# Nanobody contacts with ribosomal protein bL21

A proline marks this site on bL21, a large ribosomal subunit protein from Gammaproteobacteria. It sits in a loop that leads into a strand, along a stretch where hydrophobic and acidic residues intermingle. The binder is a 119-residue nanobody (VHH). All structures and effects on binding here come from structure prediction, so they are presumably sensible estimates, but none is a measurement.

Target sequence: MFAVFESGGKQHRVCEGDVVQLERLPADPGDEVVFDRVSLIASGDDVQVGTPYLDGGAVTGEVVEQGRARKIRVIKFKRRKNYMRTKGHRQHFTTVRITGISAA

Starting nanobody: QVQLQESGGGLVQAGGSLRLSCAASGSTDGIDVEGWYRQAPGKLRELVAAIESSGGINYADSVKGRFTISRDNAKNTVYLQMNSLKAEDTAVYYCNAIEIYESFRIHYWGQGTQVTVSS

Predicted structure:
């Protein structure tokens, strides 16, 4: 069984037990989060598709970690060390373990 | 983050009463719904009662007329008054608090308190 849900404006395809990184959530490690915007649930040949979301569909997860932004680097072909600077860009993320998928 | 602490569980005779308490601490300003769930051995956790910050109250059909949920905002405490207790009310009772966002909800849970109703 897998589901597709929306978080932070992005679609995520998950199974129970998956560990995923999501756009920052205002939650701490150990907290339970329930995502309501589920666009698809599939179990074998049985596929439920939302219009745009399934009524009563939910993906449940447990927050594992609140992460700091990763530095984003632009790699150039030139190797001139005396002027090279990488611009750091930090993005916040929340790591969530998927603990359940529910259909209406 | 929110921490929930239940108290008031125990052993009680059928027909008796108990009052459960749930004290909330931490960042409680964002809580939208508070309530009680219960889980009996071999059964799924089920909603017992919920109270919204707006004042809306919901009860499970099995407890209507016997249980009353209430809140003391000054103490950040939610109560469940359980009257006319029956053997089938025996379960671990969990306090729950929910923060509701546009596309997700955050649930906080207490550790649970045992309620045992003897005949």

Numbering is sequential along each chain and follows no antibody scheme. In the starting model, the binder's CDR3 lies alongside the target strand, with backbone hydrogen bonds from binder Ser103, Arg105 and His107 to target Asp36, Val34 and Glu32, respectively. Binder Tyr101, Phe104 and Ile106 gather around the proline, target Pro26. From the framework, Gln1 reaches target Asp28 and Trp109 hydrogen-bonds to target Glu32.

Every substitution is in the nanobody. Each trial is built on, and compared with, the parent sequence, meaning the best design up to that point.

## CDR3 around the Pro26 loop

Trial 1 combines E99Y, Y101Q and H107S, which together are predicted to impair binding. In the parent, Glu99 only grazes target Pro26, Tyr101 rests against it, and His107 lies against target Glu32 and Val34. The variant cannot be placed reliably on the target, so its contacts are unknown, and no single substitution can be blamed.

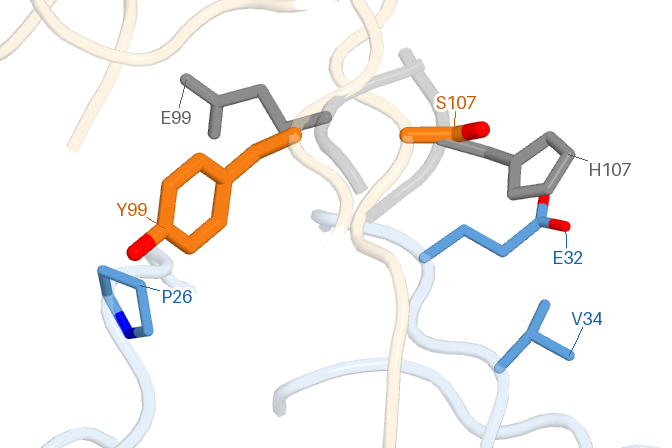
H107S and E99Y near target Pro26, Glu32 and Val34, with old side chains in gray, new ones in orange and target residues in blue. Here and below, any dashes link polar atoms that lie close in one sampled model; only those that persist from model to model count as bonds in the text.

Trial 2 makes Y101N alone, and the prediction is that it greatly impairs binding. The model no longer settles on a binding mode. Aromatic rings stack well against proline, and a short, polar asparagine probably cannot replace the surface that tyrosine offers target Pro26.

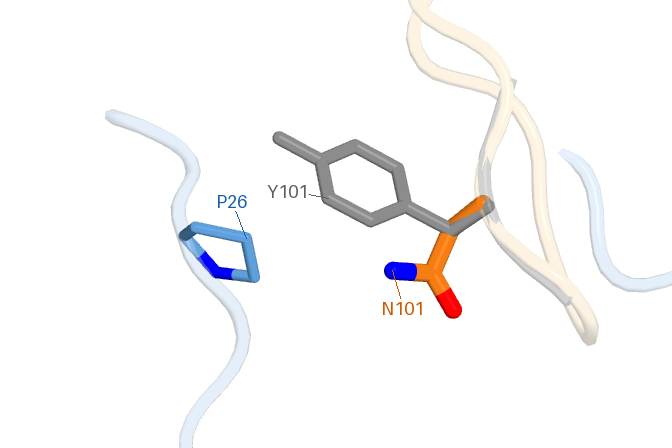
Y101N beside target Pro26.

In trial 3, I106Y is predicted to impair binding severely. The parent's Ile106 nestles against target Pro26 and Ala27. The variant has no dependable placement, but one plausible reading is that a large, rigid ring fits poorly where a compact aliphatic side chain sits.

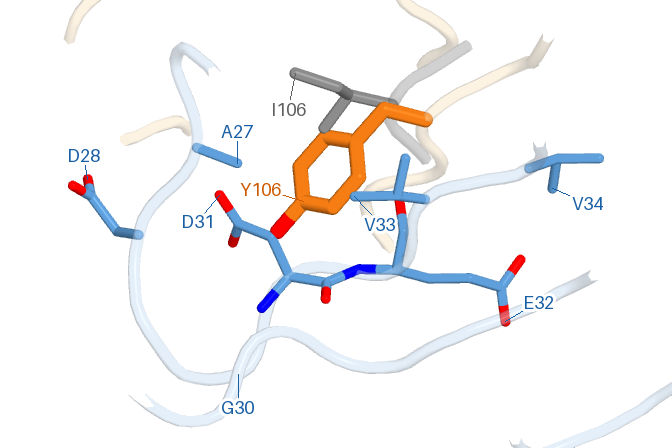
I106Y, with the variant overlaid on the parent's pose, near target Ala27, Asp28, Asp31 and Val33.

Trial 4 brings together Y101S, E102Y and S103I, with a large predicted loss of binding. The set removes the ring on target Pro26 and the salt bridge from Glu102 to target Arg37. It also puts a branched residue where Ser103 bonds to the backbone of target Asp36. The resulting complex is too uncertain to interpret, though losing Tyr101 could be enough, judging from trial 2.

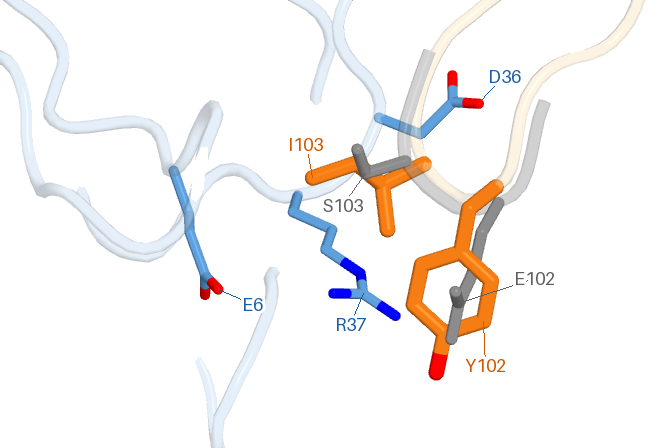
S103I and E102Y, with the variant overlaid on the parent's pose, near target Glu6, Asp36 and Arg37.

Trial 5 tests Y101I, which is predicted to impair binding sharply. Isoleucine keeps the position hydrophobic, yet no convincing complex emerges. Taken with the asparagine result, this suggests that the contact with target Pro26 depends on the shape or reach of tyrosine as well as on nonpolar surface.

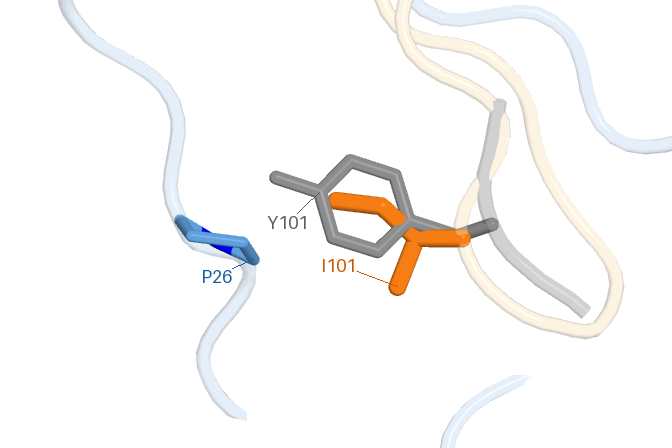
Y101I next to target Pro26.

With I106R, trial 6 is predicted to impair binding. The arginine still touches target Ala27, trades isoleucine's nonpolar contact with Pro26 for a hydrogen bond to its backbone, and forms salt bridges with target Asp28 and Asp31. Elsewhere, the backbone hydrogen bonds from binder Gln1 to target Asp28 and from binder Ser103 to target Asp36 disappear. The charges match, but a larger side chain here seems to disturb how the loop is seated.

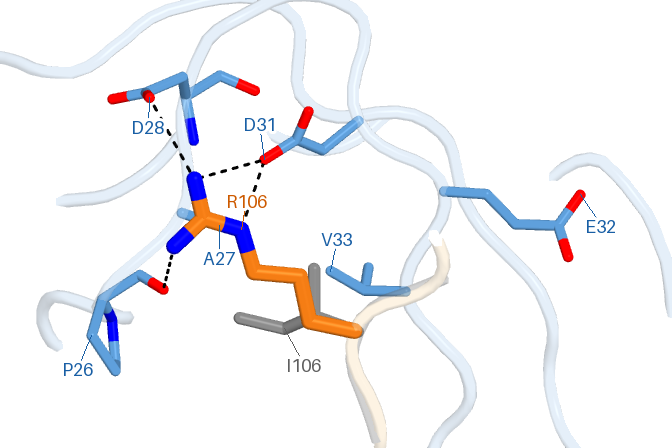
I106R among target Pro26, Ala27, Asp28 and Asp31.

## CDR3 at the charged ends of the site

Trial 7 introduces S103D and leaves predicted binding essentially unchanged. Aspartate stays against target Arg37, adds a salt bridge to it and hydrogen-bonds to the backbone of target Gly8. In exchange, the backbone bond to target Asp36 goes, as does the one from binder Gln1 to target Asp28. Gains and losses appear to cancel, and the parent is kept.

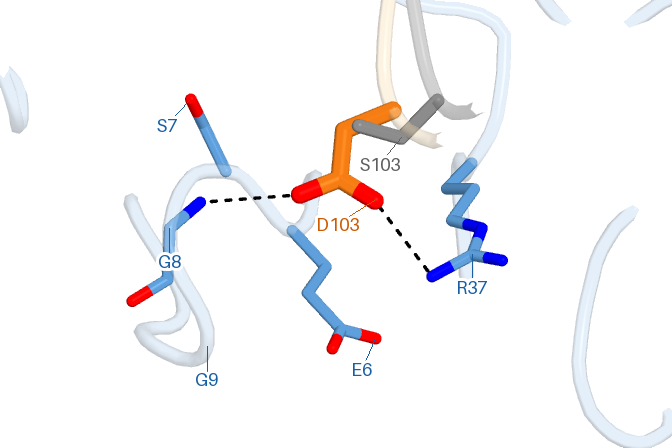
S103D with target Gly8 and Arg37.

The substitution in trial 8, E99W, is predicted to impair binding. Glu99 has only a marginal contact with target Pro26, and tryptophan finds no consistent partner. Binder Ile106 exchanges its contact with target Pro26 for one with Val33, and Gln1 loses its backbone bond to target Asp28. The extra bulk may nudge the loop out of place while contributing nothing itself.

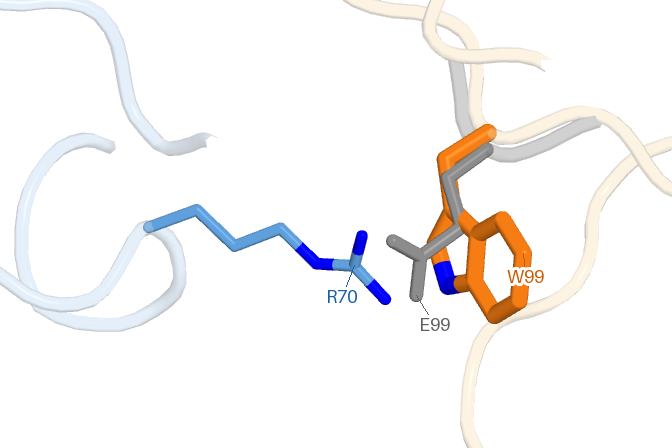
E99W and target Arg70, with the parent nanobody overlaid on the variant's pose.

Trial 9 makes Y108R, which is predicted to improve binding. Tyrosine simply leans on target Asp31. Arginine keeps that contact, forms salt bridges with target Asp28 and Asp31, and hydrogen-bonds to the backbone of Pro26. Binder Ile106 also gains a contact with Asp31. These aspartates are the ones reached in trial 6, and position 108 likely suits the charge better because Ile106 can stay in place. The Y108R variant becomes the parent sequence.

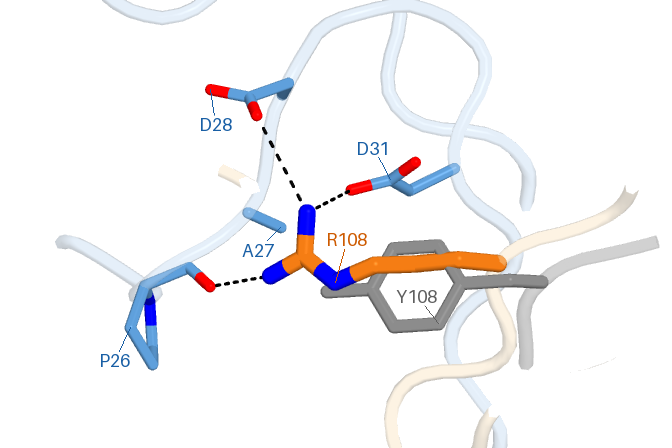
Y108R facing target Pro26, Asp28 and Asp31.

## CDR3 along the target strand

In trial 10, F104Y makes no appreciable difference to predicted binding. Both rings cover the hydrophobic patch formed by target Leu25, Pro26, Val33 and Phe35. The added hydroxyl seems to be accommodated without finding a partner. The parent retains phenylalanine.

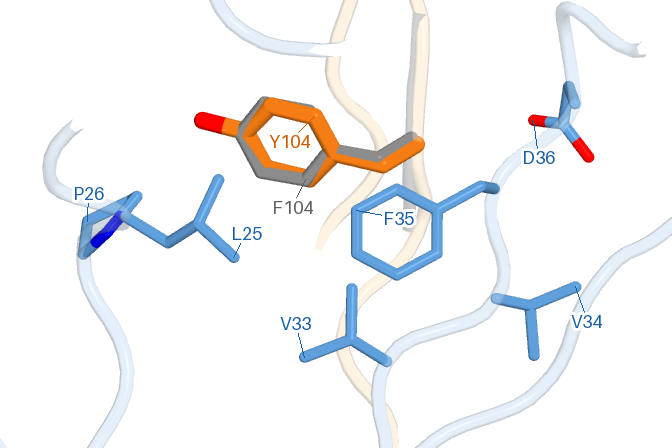
F104Y against target Leu25, Pro26, Val33 and Phe35.

Trial 11 tries E102P, and predicted binding stays about level. Glutamate lies against target Arg37 and forms a salt bridge with it, whereas proline only brushes it. That ion pair may be worth little, as is common for exposed ones, or proline's stiffer backbone may make up for its loss. The parent is again unchanged.

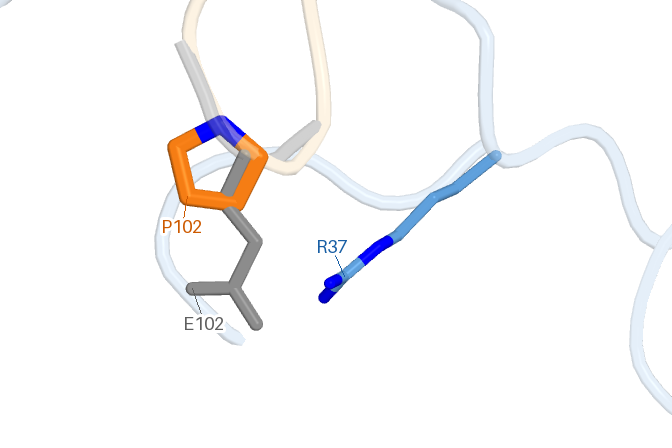
E102P beside target Arg37.

R105H, in trial 12, is predicted to impair binding. Histidine preserves the backbone hydrogen bond to target Val34 but loses arginine's side-chain contact with that valine, and the salt bridge to target Asp36 gives way to a hydrogen bond. Binder Arg108 also loses its salt bridge to target Asp28. A shorter, mostly neutral side chain probably serves this partly nonpolar, partly acidic surface less well.

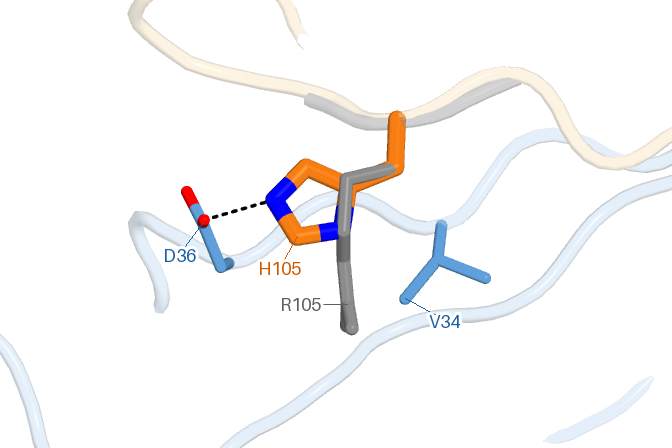
R105H over target Val34 and Asp36.

Trial 13 combines E102P, S103G and F104Y, and the set is predicted to improve binding. Tyr104 covers the same hydrophobic patch as phenylalanine, and Gly103 maintains the backbone bond to target Asp36. However, most contact with target Arg37 is gone, along with the salt bridge from binder Arg105 to Asp36, so the contacts do not explain the gain.

Proline followed by glycine often favors a tight turn, which might help CDR3 hold its bound shape. E102P and F104Y are each neutral alone, but S103G is not tested alone, so the credit stays with the combination. All three are carried into the parent sequence.

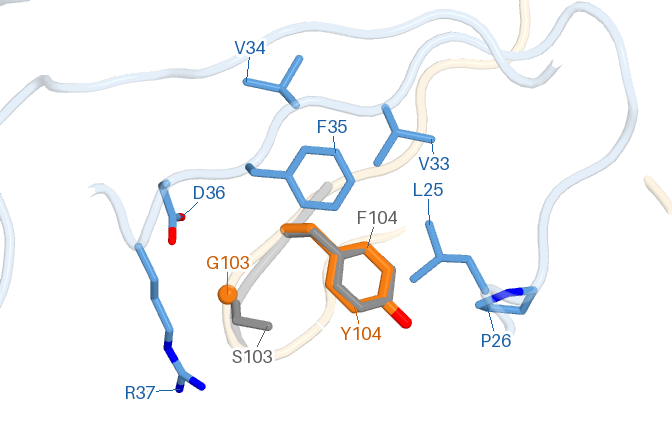
F104Y and S103G with target Leu25, Pro26, Val33, Phe35, Asp36 and Arg37.

## The CDR3 turn and the residues that follow it

Trial 14 makes P102L, R105H and R108K together, for a large predicted impairment of binding. These alter the proline near target Arg37, the arginine lying on Val34 and the arginine paired with Asp28 and Asp31. No trustworthy arrangement of the two chains results. R105H is already unfavorable alone in trial 12, but this trial cannot separate the three effects.

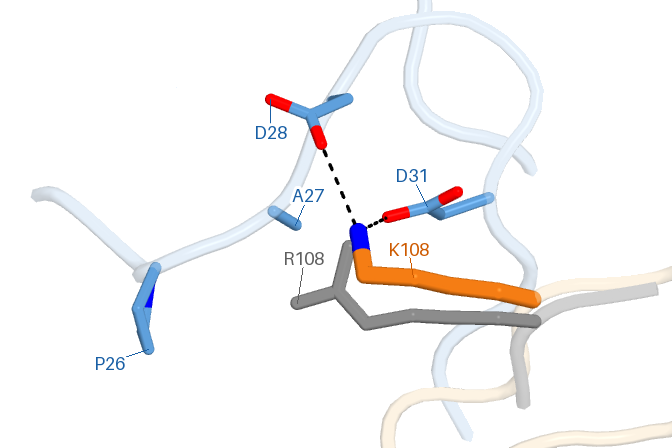
R108K near target Pro26, Ala27, Asp28 and Asp31.

Trial 15 tests G103R, which is predicted to impair binding heavily. The backbone bond to target Asp36 is lost, and the new side chain presses against target Arg37, bringing like charges together. Binder Arg105 also loses its side-chain contact with target Val34, and Arg108 its hydrogen bond to Pro26. Repulsion and bulk at the turn probably unsettle the rest of the loop.

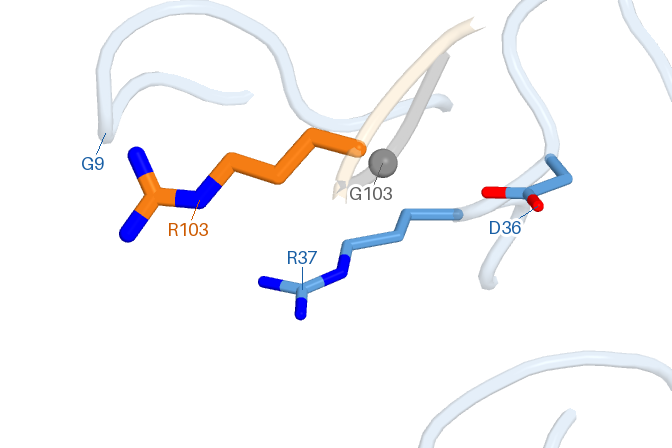
G103R close to target Gly9, Asp36 and Arg37.

In trial 16, R108K on its own is predicted to improve binding. Lysine keeps the salt bridges with target Asp28 and Asp31 and still lies against Asp31, while giving up the hydrogen bond to the Pro26 backbone. Positive charge thus seems to be the main requirement, though the contacts do not show why lysine has the advantage. The result also points to the other substitutions, or to their combination with this one, as the trouble in trial 14. Lys108 joins the parent sequence.

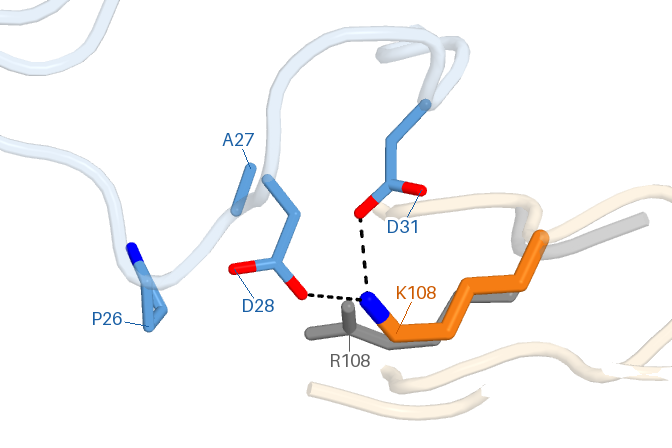
R108K with target Pro26, Asp28 and Asp31.

Trial 17 introduces H107M, with little or no predicted effect on binding. The backbone hydrogen bond to target Glu32 persists and methionine adds a side-chain contact with that residue, while binder Ile106 slips off target Pro26. Position 107 appears to contribute mainly through its backbone. Histidine stays in the parent.

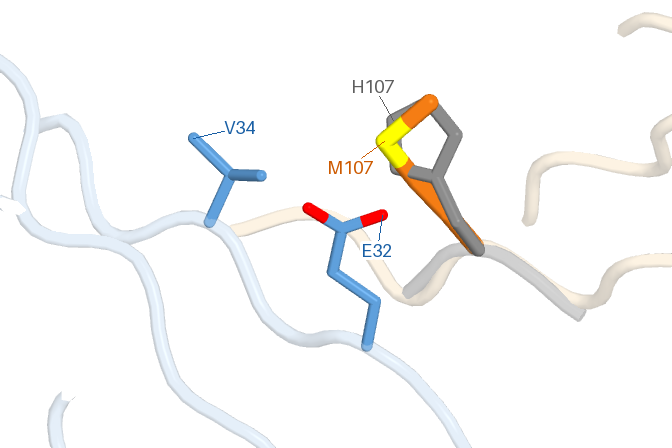
H107M alongside target Glu32 and Val34.

Trial 18 combines Y101V, G103N and Y104Q, which are predicted to impair binding drastically. The variant lacks both the ring on target Pro26 and the ring on the hydrophobic patch, as well as the glycine opposite target Asp36. Its position on the target is unresolved. The outcome agrees with the earlier replacements of Tyr101, but says little about either of the other substitutions individually.

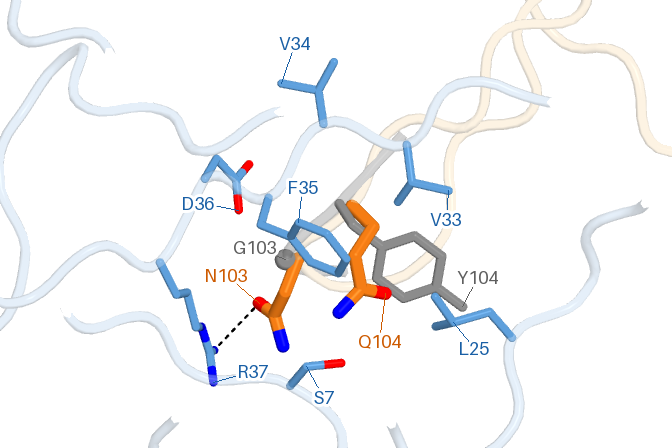
Y104Q and G103N near target Leu25, Val33, Phe35, Asp36 and Arg37.

Trial 19 makes G103V and is predicted to impair binding. Valine keeps the backbone bond to target Asp36 and adds contact with Arg37, and binder Arg105 regains its salt bridge to Asp36. Binder Ile106, however, loses touch with target Pro26. A β-branched residue may strain the turn after Pro102 by more than the added contacts repay.

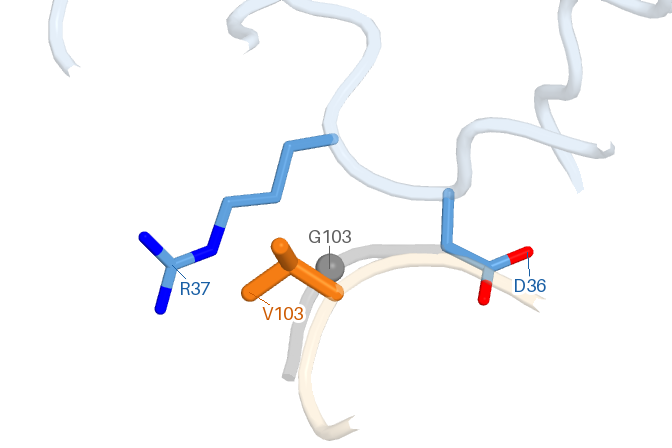
G103V opposite target Asp36 and Arg37.

## The whole interface

The best design overall comes from trial 16 and differs from the starting nanobody by E102P, S103G, F104Y and Y108K. It is predicted to bind far better than the start, and its interface is modelled with confidence.

Final nanobody: QVQLQESGGGLVQAGGSLRLSCAASGSTDGIDVEGWYRQAPGKLRELVAAIESSGGINYADSVKGRFTISRDNAKNTVYLQMNSLKAEDTAVYYCNAIEIYPGYRIHKWGQGTQVTVSS

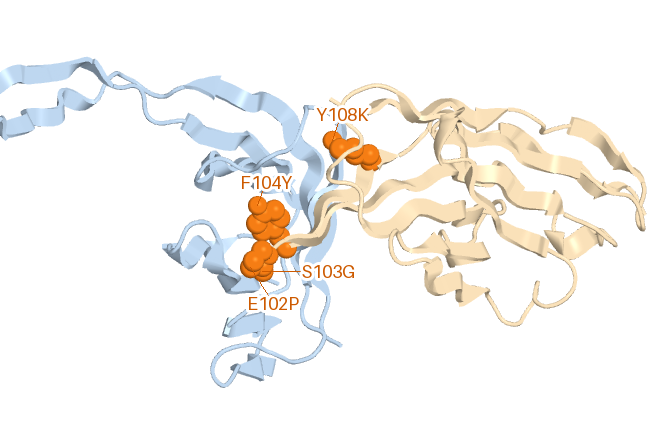
The final complex, with the target in pale blue, the binder in pale orange and the side chains that differ from the start as orange spheres.

The predictions favor a CDR3 that runs along the target strand, with backbone hydrogen bonds from binder positions 103, 105 and 107 to target Asp36, Val34 and Glu32, and framework Trp109 also bonding to Glu32. Nonpolar contact centers on target Pro26. The models prefer tyrosine at binder position 101, where every variant that replaces it fares worse, and a compact isoleucine at 106. Phenylalanine or tyrosine at 104 suits the patch of target Leu25, Pro26, Val33 and Phe35.

Target Asp28 and Asp31 are best met by a positive charge at binder position 108, with lysine ahead of arginine. Arginine is preferred to histidine at 105, over target Val34, while 107 accepts histidine or methionine. At the turn, the predictions favor Pro102 and Gly103 in combination with Tyr104, and a salt bridge to target Arg37 appears dispensable.

The models argue against tryptophan at 99, tyrosine or arginine at 106, and a branched side chain at 103. A positive charge at 103, next to target Arg37, looks especially costly. Across these trials, a new salt bridge is predicted to help only when the backbone pairing and the contacts around Pro26 stay intact.